Changing a minibinder against a bacterial XRE family transcriptional regulator

The target is an XRE family transcriptional regulator from bacteria, with this sequence: MATFGEFLRSERDKKGLNQSDFGQEVGVIMTDLSKIENGRKKFPYSNFQKLAVFLNKDIEKLKNLYVADILVEEAHKYNCSDSVFSVAESQSKYLRNKNVKQGELEL

The starting binder is: SEIEEAFEELLDIEEPTEEEQRILEILYNTLDDLRRRRERRGHHHHLSPEDQILLIIAIIAIIILFAIRAAQ

Predicted complex (target, then binder):
């Protein structure tokens, strides 16, 4: 699945639903769903639990796919090379390890 | 490609009127149906009579949408 919108369209096709019926299940009007599938609008995060339940998918995996779109858009906005994602991964690991060493409740 | 360019422009309408909304729903349903039919037929398909009718409906919807917006 390349983009979050393309992922949604693929899942909708698997269920054999048109945009109106799928939208009713996940709480998005039909024309907004068309925009979301085509990358013009972001899926409303408040509806993520409903989406995860309807698709029978792990909400964490859906969040990662959703946020990945945002990261790629930001990286392309500044013309970053793909190495920016390796830097981001290293920074994330550094921050997790720093918080653990400081004895915070986060495990 | 002119249909694709029109579709891209119409997707960017942020606050459609009630009339525009109804026509956009027709357009998006029709284009989604055409896409799904094309994917079922594979690479080298030709337009069936039903595909031709759907294409005409999409073109009419596009023309009406641009006419409404030009009148505003």
């Amino acid at each position: 699945m390349a983009t979050f919108g393309e992922f949604l369209r693929s899942e909708r096709d698997k269920k054999g639903l048109n945009q109106s019926d799928f939208g009713q299940e996940v709480g998005v009007i039909m024309t907004d769903l068309s925009k979301i599938e085509n990358g013009r609008k972001k899926f409303p995060y408040s509806n993520f639990q409903k989406l995860a339940v309807f698709l029978n998918k792990d909400i964490e995996k859906l969040k990662n796919l959703y946020v990945a779109d945002i990261l790629v858009e930001e990286a392309h906005k500044y013309n970053c090379s793909d190495s920016v994602f390796s830097v981001a991964e290293s920074q994330s690991k550094y921050l997790r390890n720093k918080n653990v060493k400081q004895g915070e409740l986060e495990l | 490609s002119e249909i694709e360019e029109a579709f891209e422009e119409l997707l960017d309408i942020e606050e459609p009127t009630e009339e525009e909304q109804r026509i956009l729903e027709i357009l998006y349903n029709t284009l989604d149906d055409l896409r799904r039919r094309r994917e079922r037929r594979g690479h080298h398909h030709h337009l069936s009579p039903e595909d031709q009718i759907l294409l005409i409906i999409a073109i009419i919807a596009i023309i009406i949408l641009f006419a409404i917006r030009a009148a505003q």

All structures and binding changes here come from a computational model, and none has been measured.

The first variant changes the binder's glutamate 25 to arginine and arginine 35 to tyrosine, and it may well bind far less tightly than the starting design. Both sit in helix 2, where Glu25 rests against the target's Met30, and Arg35 lies along target Arg9 and forms a salt bridge with target Asp13. Tyrosine has no charge to keep that bridge. The model cannot place the variant reliably, so there are no new contacts to inspect.

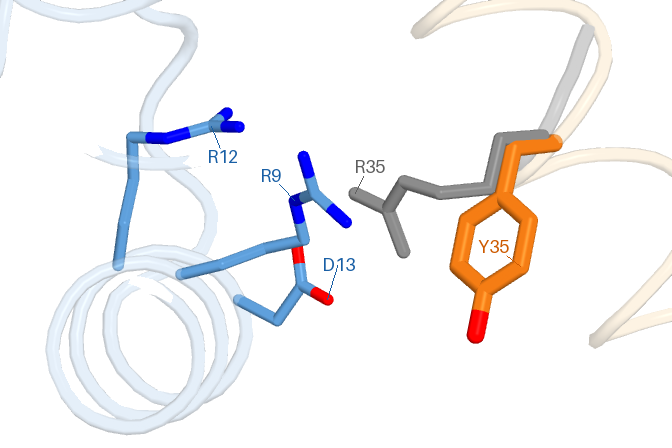
Arginine 35 to tyrosine, overlaid on the earlier pose near target Arg9, Arg12 and Asp13, with the old side chain gray, the new one orange and target residues blue. Only one of the repeated predictions is pictured each time, with dashes for its possible hydrogen bonds; the description keeps to bonds found in a majority of the models.

With glutamate 8 changed to glutamine and arginine 36 to valine, the modelled binder looks much weaker than the starting design. Glu8, in helix 1, pairs with the target's Arg40. Arg36, in helix 2, pairs with target Asp13 and hydrogen bonds to the backbone of target Leu17. Both replacements are neutral, and giving up two salt bridges could explain why no dependable pose emerges.

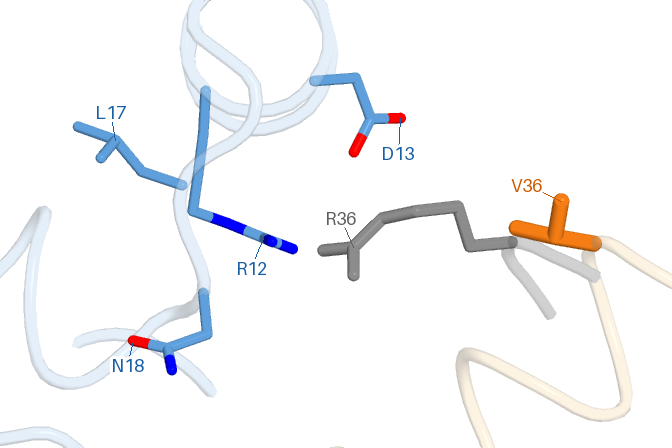
Arginine 36 to valine, with target Arg12, Asp13, Leu17 and Asn18.

When glutamate 8 becomes aspartate and tyrosine 28 becomes phenylalanine, predicted binding is much better. The shorter Asp8 still pairs with the target's Arg40, and Phe28, in helix 2, covers target Met30, Thr31 and Ser34 just as tyrosine did. Nearby, binder Asp32 gains contact with target Gln19, while binder Asn29 eases away from Met30. A ring without a hydroxyl may be easier to bury against methionine, but either change could be responsible. Both are kept in what is now the best design so far.

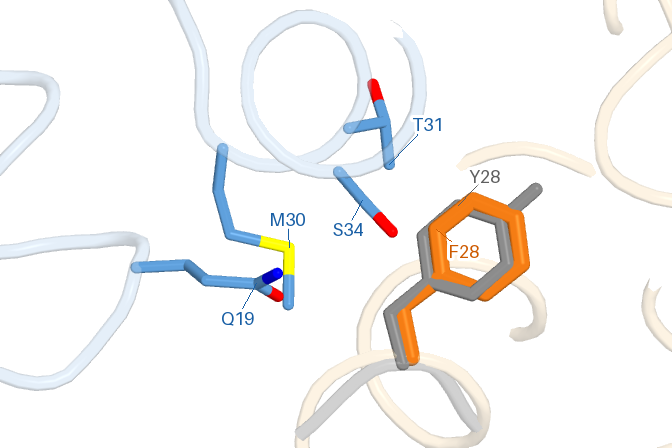
Tyrosine 28 to phenylalanine, with target Gln19, Met30, Thr31 and Ser34.

For glutamate 25 to glutamine with phenylalanine 28 to alanine, we'd expect weaker binding than the best design so far. Ala28 only grazes the target's Gln19 and Met30, and Gln25 leaves Met30 for target Ser20. Helix 1 rearranges too: binder Phe7 and Leu11 lose target Asn38, and Leu11 trades target Arg40 for Thr31 and Ser34. A new salt bridge from binder Asp12 to target Lys35 apparently does not make up for the lost packing.

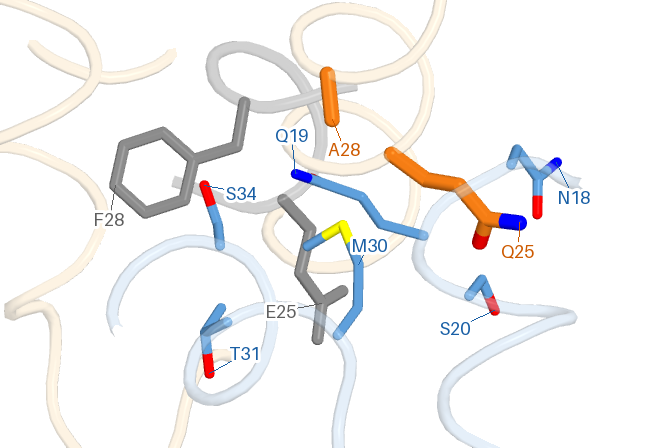
Phenylalanine 28 to alanine and glutamate 25 to glutamine, with target residues including Ser20, Met30, Thr31 and Ser34.

Changing both leucine 11 and arginine 35 to tyrosine costs the binder a great deal of predicted affinity. In helix 1, Tyr11 touches the same target residues as leucine: Lys35, Asn38 and Arg40. Tyr35 still lies against target Arg9 and avoids arginine's like-charge repulsion, but loses the bridge to target Asp13. Binder Phe7 and Gln21 also lose packing, perhaps because the larger rings disturb the fit.

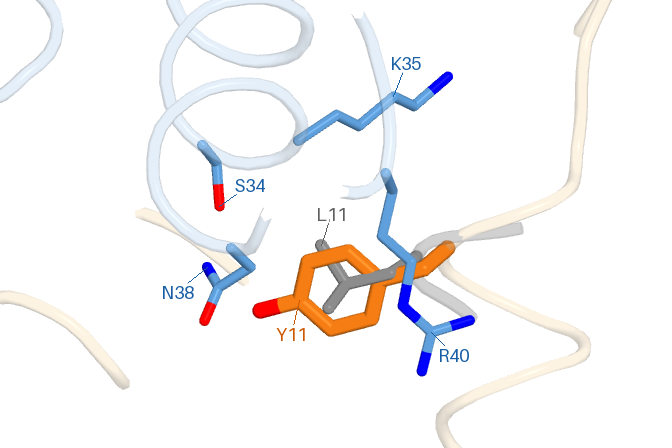
Leucine 11 to tyrosine, with target Ser34, Lys35, Asn38 and Arg40.

Here's my read on leucine 11 to arginine with arginine 36 to tryptophan: probably a large loss in predicted affinity. No trustworthy complex comes out. Arg11 would put a positive charge where leucine nestles between the target's Lys35 and Arg40, a likely source of repulsion. Trp36 would relieve the like-charge pairing with target Arg12, but adds a bulky ring to a polar patch.

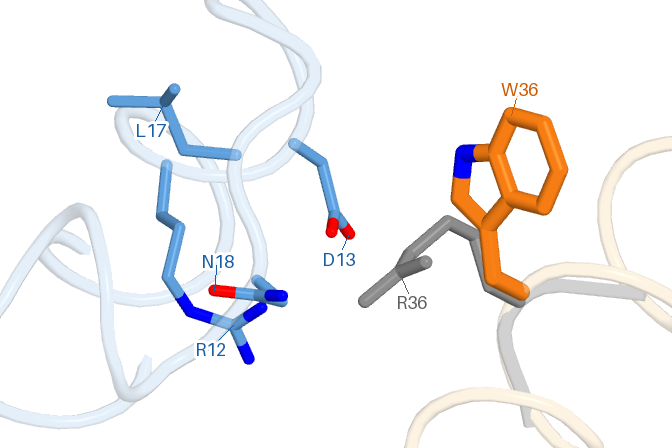
Arginine 36 to tryptophan, overlaid on the earlier pose near target Arg12, Asp13, Leu17 and Asn18.

The variant with phenylalanine 28 to tyrosine and isoleucine 68 to methionine may well bind far less tightly than the best design so far. Its position on the target is uncertain. The hydroxyl returns to the ring that covers target Met30, Thr31 and Ser34, while Ile68, in helix 3, has no lasting target contact to lose. This fits a preference for phenylalanine, but the starting design docked with Tyr28, so the hydroxyl is unlikely to be the whole explanation.

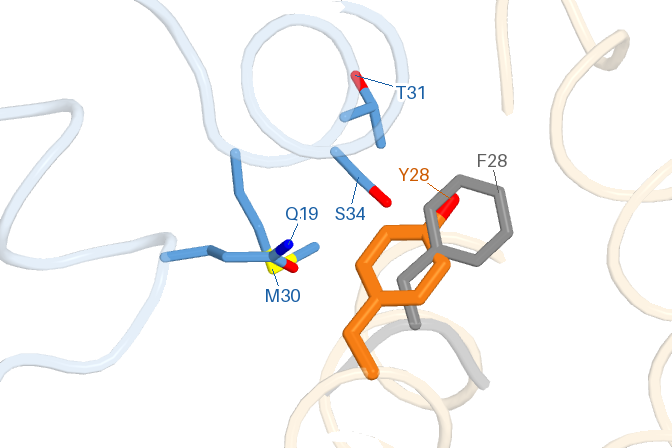
Phenylalanine 28 to tyrosine, with target Gln19, Met30, Thr31 and Ser34.

Modelled with leucine 11 changed to histidine and aspartate 12 to glutamate, the binder seems much weaker. Glu12 preserves the helix 1 salt bridge to the target's Arg40. His11 hydrogen bonds to target Ser34 and still touches target Lys35, but gives up leucine's packing on Asn38 and Arg40. Binder Arg36 also pairs with target Asp13. I'd infer that the added polar contacts are a poor trade for a well-fitting nonpolar side chain.

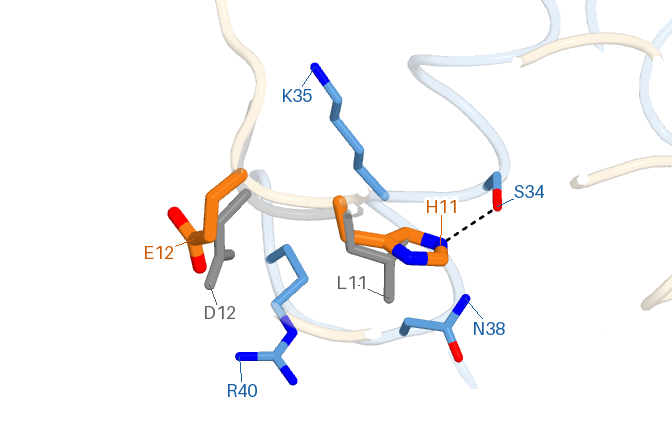
Leucine 11 to histidine and aspartate 12 to glutamate, with target Ser34, Lys35, Asn38 and Arg40.

With leucine 11 to glutamate and aspartate 32 to threonine, computed binding is far worse. The model finds no convincing arrangement. Glutamate might seem a match for the target's Lys35 and Arg40, but leucine probably uses the hydrocarbon stretches of those side chains, where burying a charge is costly. Meanwhile, Thr32 in helix 2 cannot reproduce aspartate's salt bridge to target Arg12.

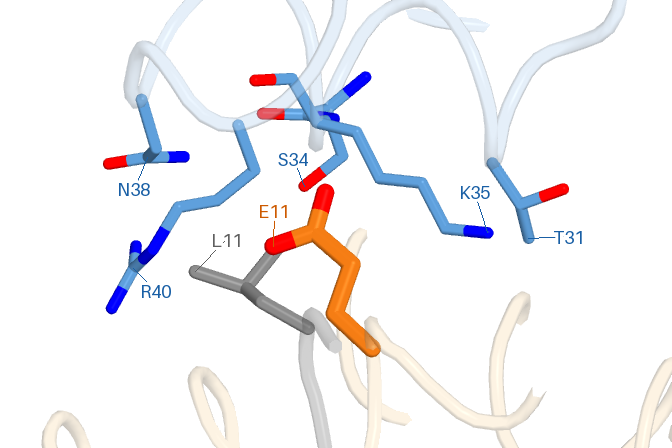
Leucine 11 to glutamate, overlaid on the earlier pose near target residues including Lys35, Asn38 and Arg40.

We'd expect aspartate 32 to leucine with arginine 35 to glutamine to bind much more weakly than the best design so far. These binder residues form complementary charge pairs, Asp32 with the target's Arg12 and Arg35 with its Asp13. Both also sit near like charges, target Glu37 for the first and Arg9 and Arg12 for the second. Neutralizing them leaves no reliable pose, suggesting that the attractions matter more than the repulsions.

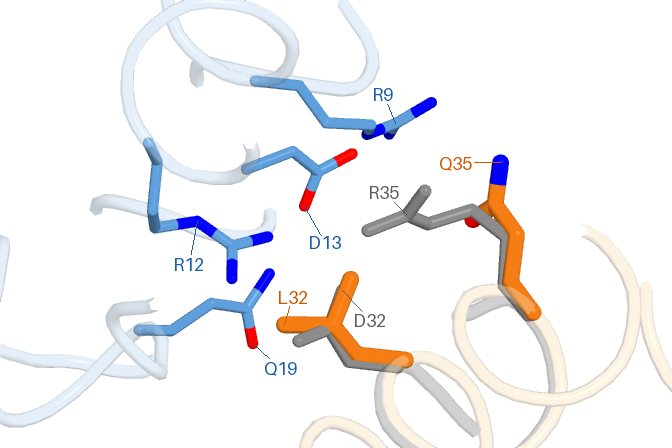
Arginine 35 to glutamine and aspartate 32 to leucine, overlaid on the earlier pose near target Arg9, Arg12, Asp13 and Gln19.

The variant carrying aspartate 8 to alanine and isoleucine 13 to phenylalanine is predicted to lose much of its affinity. Ala8 merely brushes the target's Arg40, and Phe13, in the loop after helix 1, lacks isoleucine's backbone hydrogen bond to target Lys35. The binder shifts, so its Asp12 loses Arg40 too, and its Phe7 and Leu11 leave target Asn38. Helix 2 picks up contacts with target Ser20 and Asp13, apparently too little to offset a loosened helix 1.

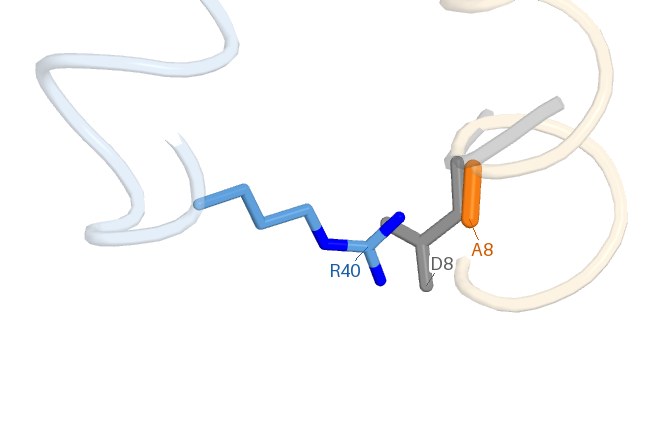
Aspartate 8 to alanine beside target Arg40, with the old binder overlaid on the new pose.

My read on glutamate 9 to isoleucine with aspartate 33 to glutamate is a probable gain in predicted affinity. Neither position, in helices 1 and 2 respectively, holds a steady contact with the target before or after, so the contacts don't explain it. Glutamate generally suits a helix better than aspartate, but an effect on the binder's own fold is only a guess. Both changes join the best design so far.

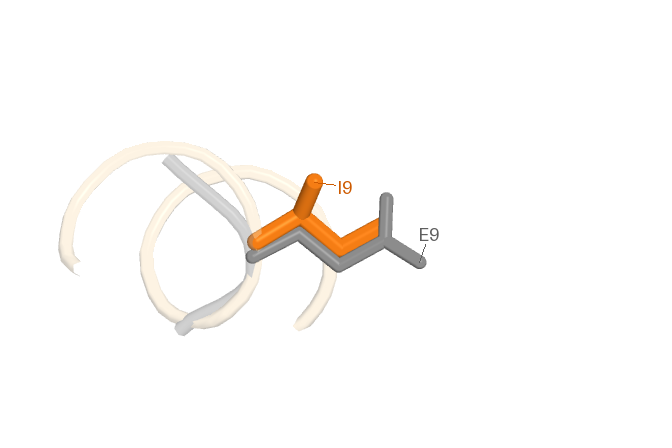
Glutamate 9 to isoleucine, with no target residue near enough to show.

Changing isoleucine 13 to valine and aspartate 32 to leucine may well make binding far weaker than in the best design so far. The variant cannot be placed with confidence. Ile13 binds the target's Lys35 through its backbone, which valine could in principle do as well. That makes me more suspicious of Leu32, which takes away the charge partner of target Arg12.

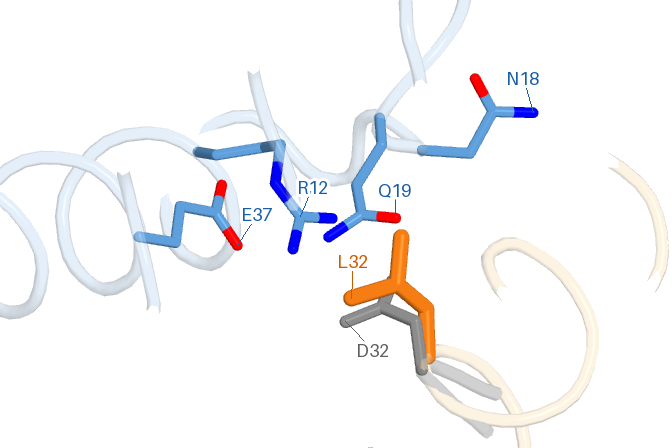
Aspartate 32 to leucine, overlaid on the earlier pose near target Arg12, Asn18, Gln19 and Glu37.

The leucine 11 to glutamate, asparagine 29 to tyrosine variant appears to be a much weaker binder in the model. Again there is no credible pose, this time with binder Asp32 intact. Glu11 replaces the nonpolar side chain set against the target's Lys35, Asn38 and Arg40. Asn29, in helix 2, only skims target Asn18, Gln19 and Met30, though a large ring there could crowd them.

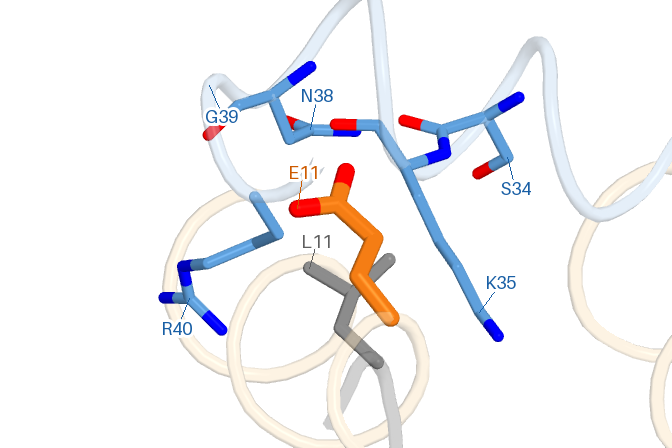
Leucine 11 to glutamate, overlaid on the earlier pose near target Ser34, Lys35, Asn38, Gly39 and Arg40.

With leucine 24 to methionine and phenylalanine 28 to leucine, predicted binding is worse. Leu24, in helix 2, hardly reaches the target's Thr31, whereas Met24 packs against both Thr31 and Met30. Leu28, however, keeps only Met30 of the ring's three partners. As in the Ala28 variant, binder Phe7 and Leu11 leave target Asn38 while binder Asp12 gains target Lys35. The repeat suggests that the ring helps seat helix 1.

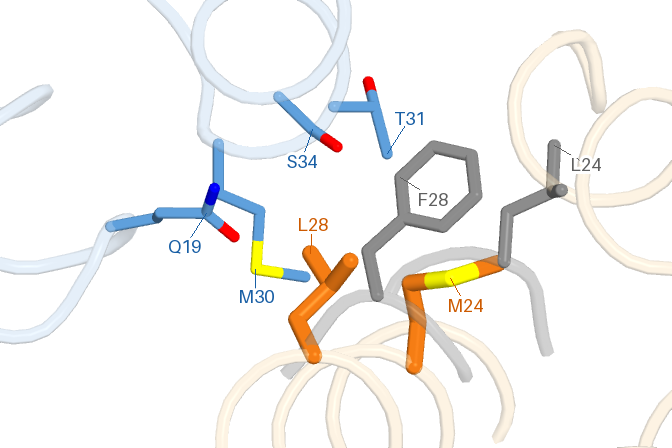
Phenylalanine 28 to leucine and leucine 24 to methionine, with target Gln19, Met30, Thr31 and Ser34.

For phenylalanine 7 to tyrosine with glutamate 25 to methionine, we'd expect far weaker binding than the best design so far. Tyr7, in helix 1, hydrogen bonds to the target's Asn38 where phenylalanine packed against it. Met25 stays on target Met30, and binder Leu11 adds target Ser34. These modest differences don't readily account for so large a drop.

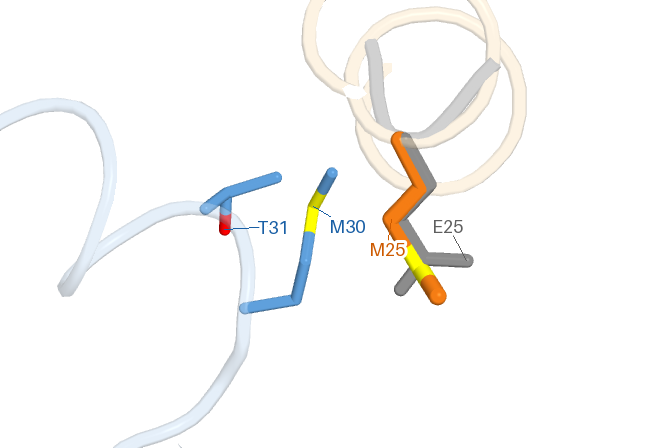
Glutamate 25 to methionine, with target Met30 and Thr31.

Changing phenylalanine 7 to leucine and aspartate 32 to serine sharply lowers the binder's expected affinity. The model settles on no clear pose. Leucine offers the target's Asn38 less surface than the ring does, and serine, though small and polar, has no charge for target Arg12. Weakening both helices' contacts at once may be too much.

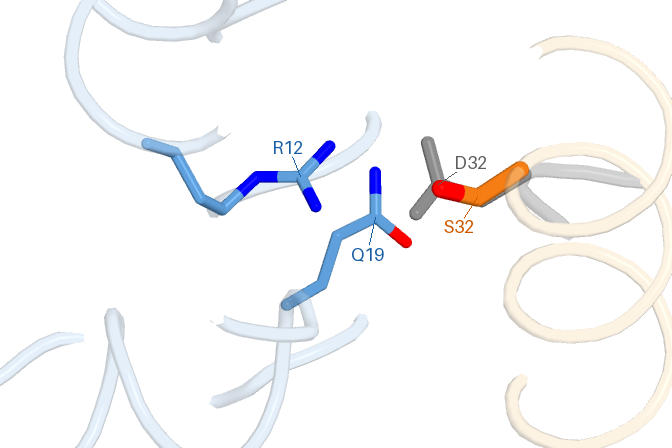
Aspartate 32 to serine, overlaid on the earlier pose near target Arg12 and Gln19.

For proline 16 to glutamate with glutamate 39 to lysine, my read is that predicted affinity probably rises. Pro16, in the loop, has no stable target contact, but Glu16 forms a salt bridge with the target's Lys35. In helix 2, Lys39 turns a like-charge pairing with target Asp13 into another bridge. Binder Glu25 also gains target Thr31, and binder Arg36 gains target Asn18. Either new charge pair could be helping, and both changes go into the best design so far.

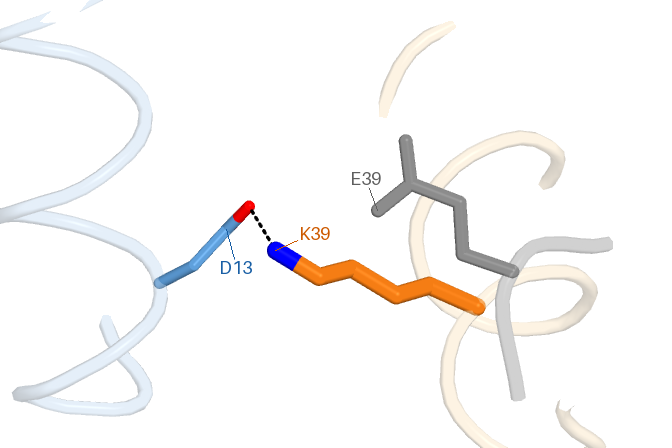
Glutamate 39 to lysine, with target Asp13.

The glutamine 21 to asparagine, glutamate 25 to phenylalanine variant may well bind far less tightly than the best design so far. It yields no reliable complex. Gln21, in helix 2, hydrogen bonds to the target's Thr31, and asparagine may be too short to do so. A rigid ring at 25 may also fit target Met30 and Thr31 less well than glutamate's flexible chain.

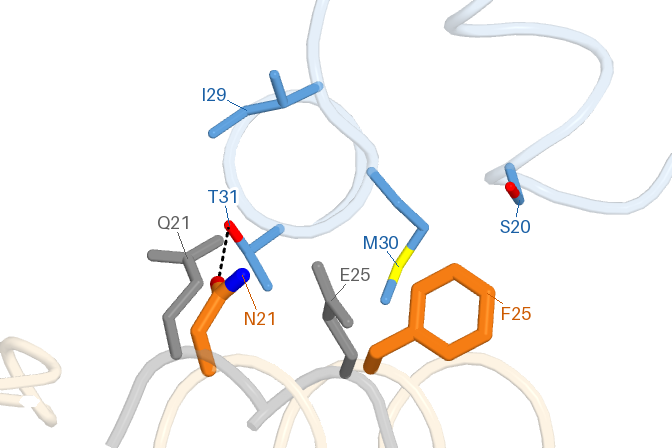
Glutamate 25 to phenylalanine and glutamine 21 to asparagine, overlaid on the earlier pose near target Ser20, Ile29, Met30 and Thr31.

The best design overall carries Asp8, Ile9, Glu16, Phe28, Glu33 and Lys39. It has a confidently modelled interface and is predicted to bind far better than the start. Its sequence is: SEIEEAFDILLDIEEETEEEQRILEILFNTLDELRRRRKRRGHHHHLSPEDQILLIIAIIAIIILFAIRAAQ

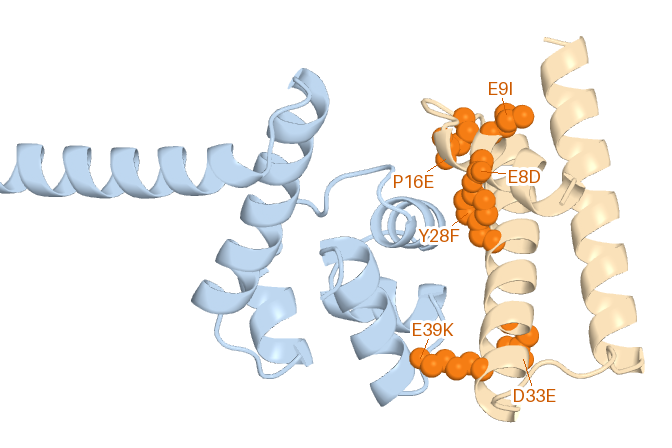
The final complex, with the target pale blue, the binder pale orange and the changed side chains as orange spheres.

Since the changes came in pairs, the preferences at single positions are inferences. The predictions favor two nonpolar anchors on the binder: leucine at 11 against the target's Lys35, Asn38 and Arg40, and phenylalanine at 28 across its Met30, Thr31 and Ser34. In support are binder Phe7 on target Asn38, Gln21 and Glu25 around target Thr31 and Met30, and the backbone of Ile13 on target Lys35.

Around these, the predictions favor matched charges: binder acids at 8 and 12 for target Arg40, at 16 for target Lys35 and at 32 for target Arg12, with binder Arg35 and Lys39 facing target Asp13 and Arg36 retained alongside. They argue against charged or aromatic side chains at binder position 11, smaller ones at 28, and neutral ones at 8, 32, 35 or 36, even where that would remove a nearby like charge.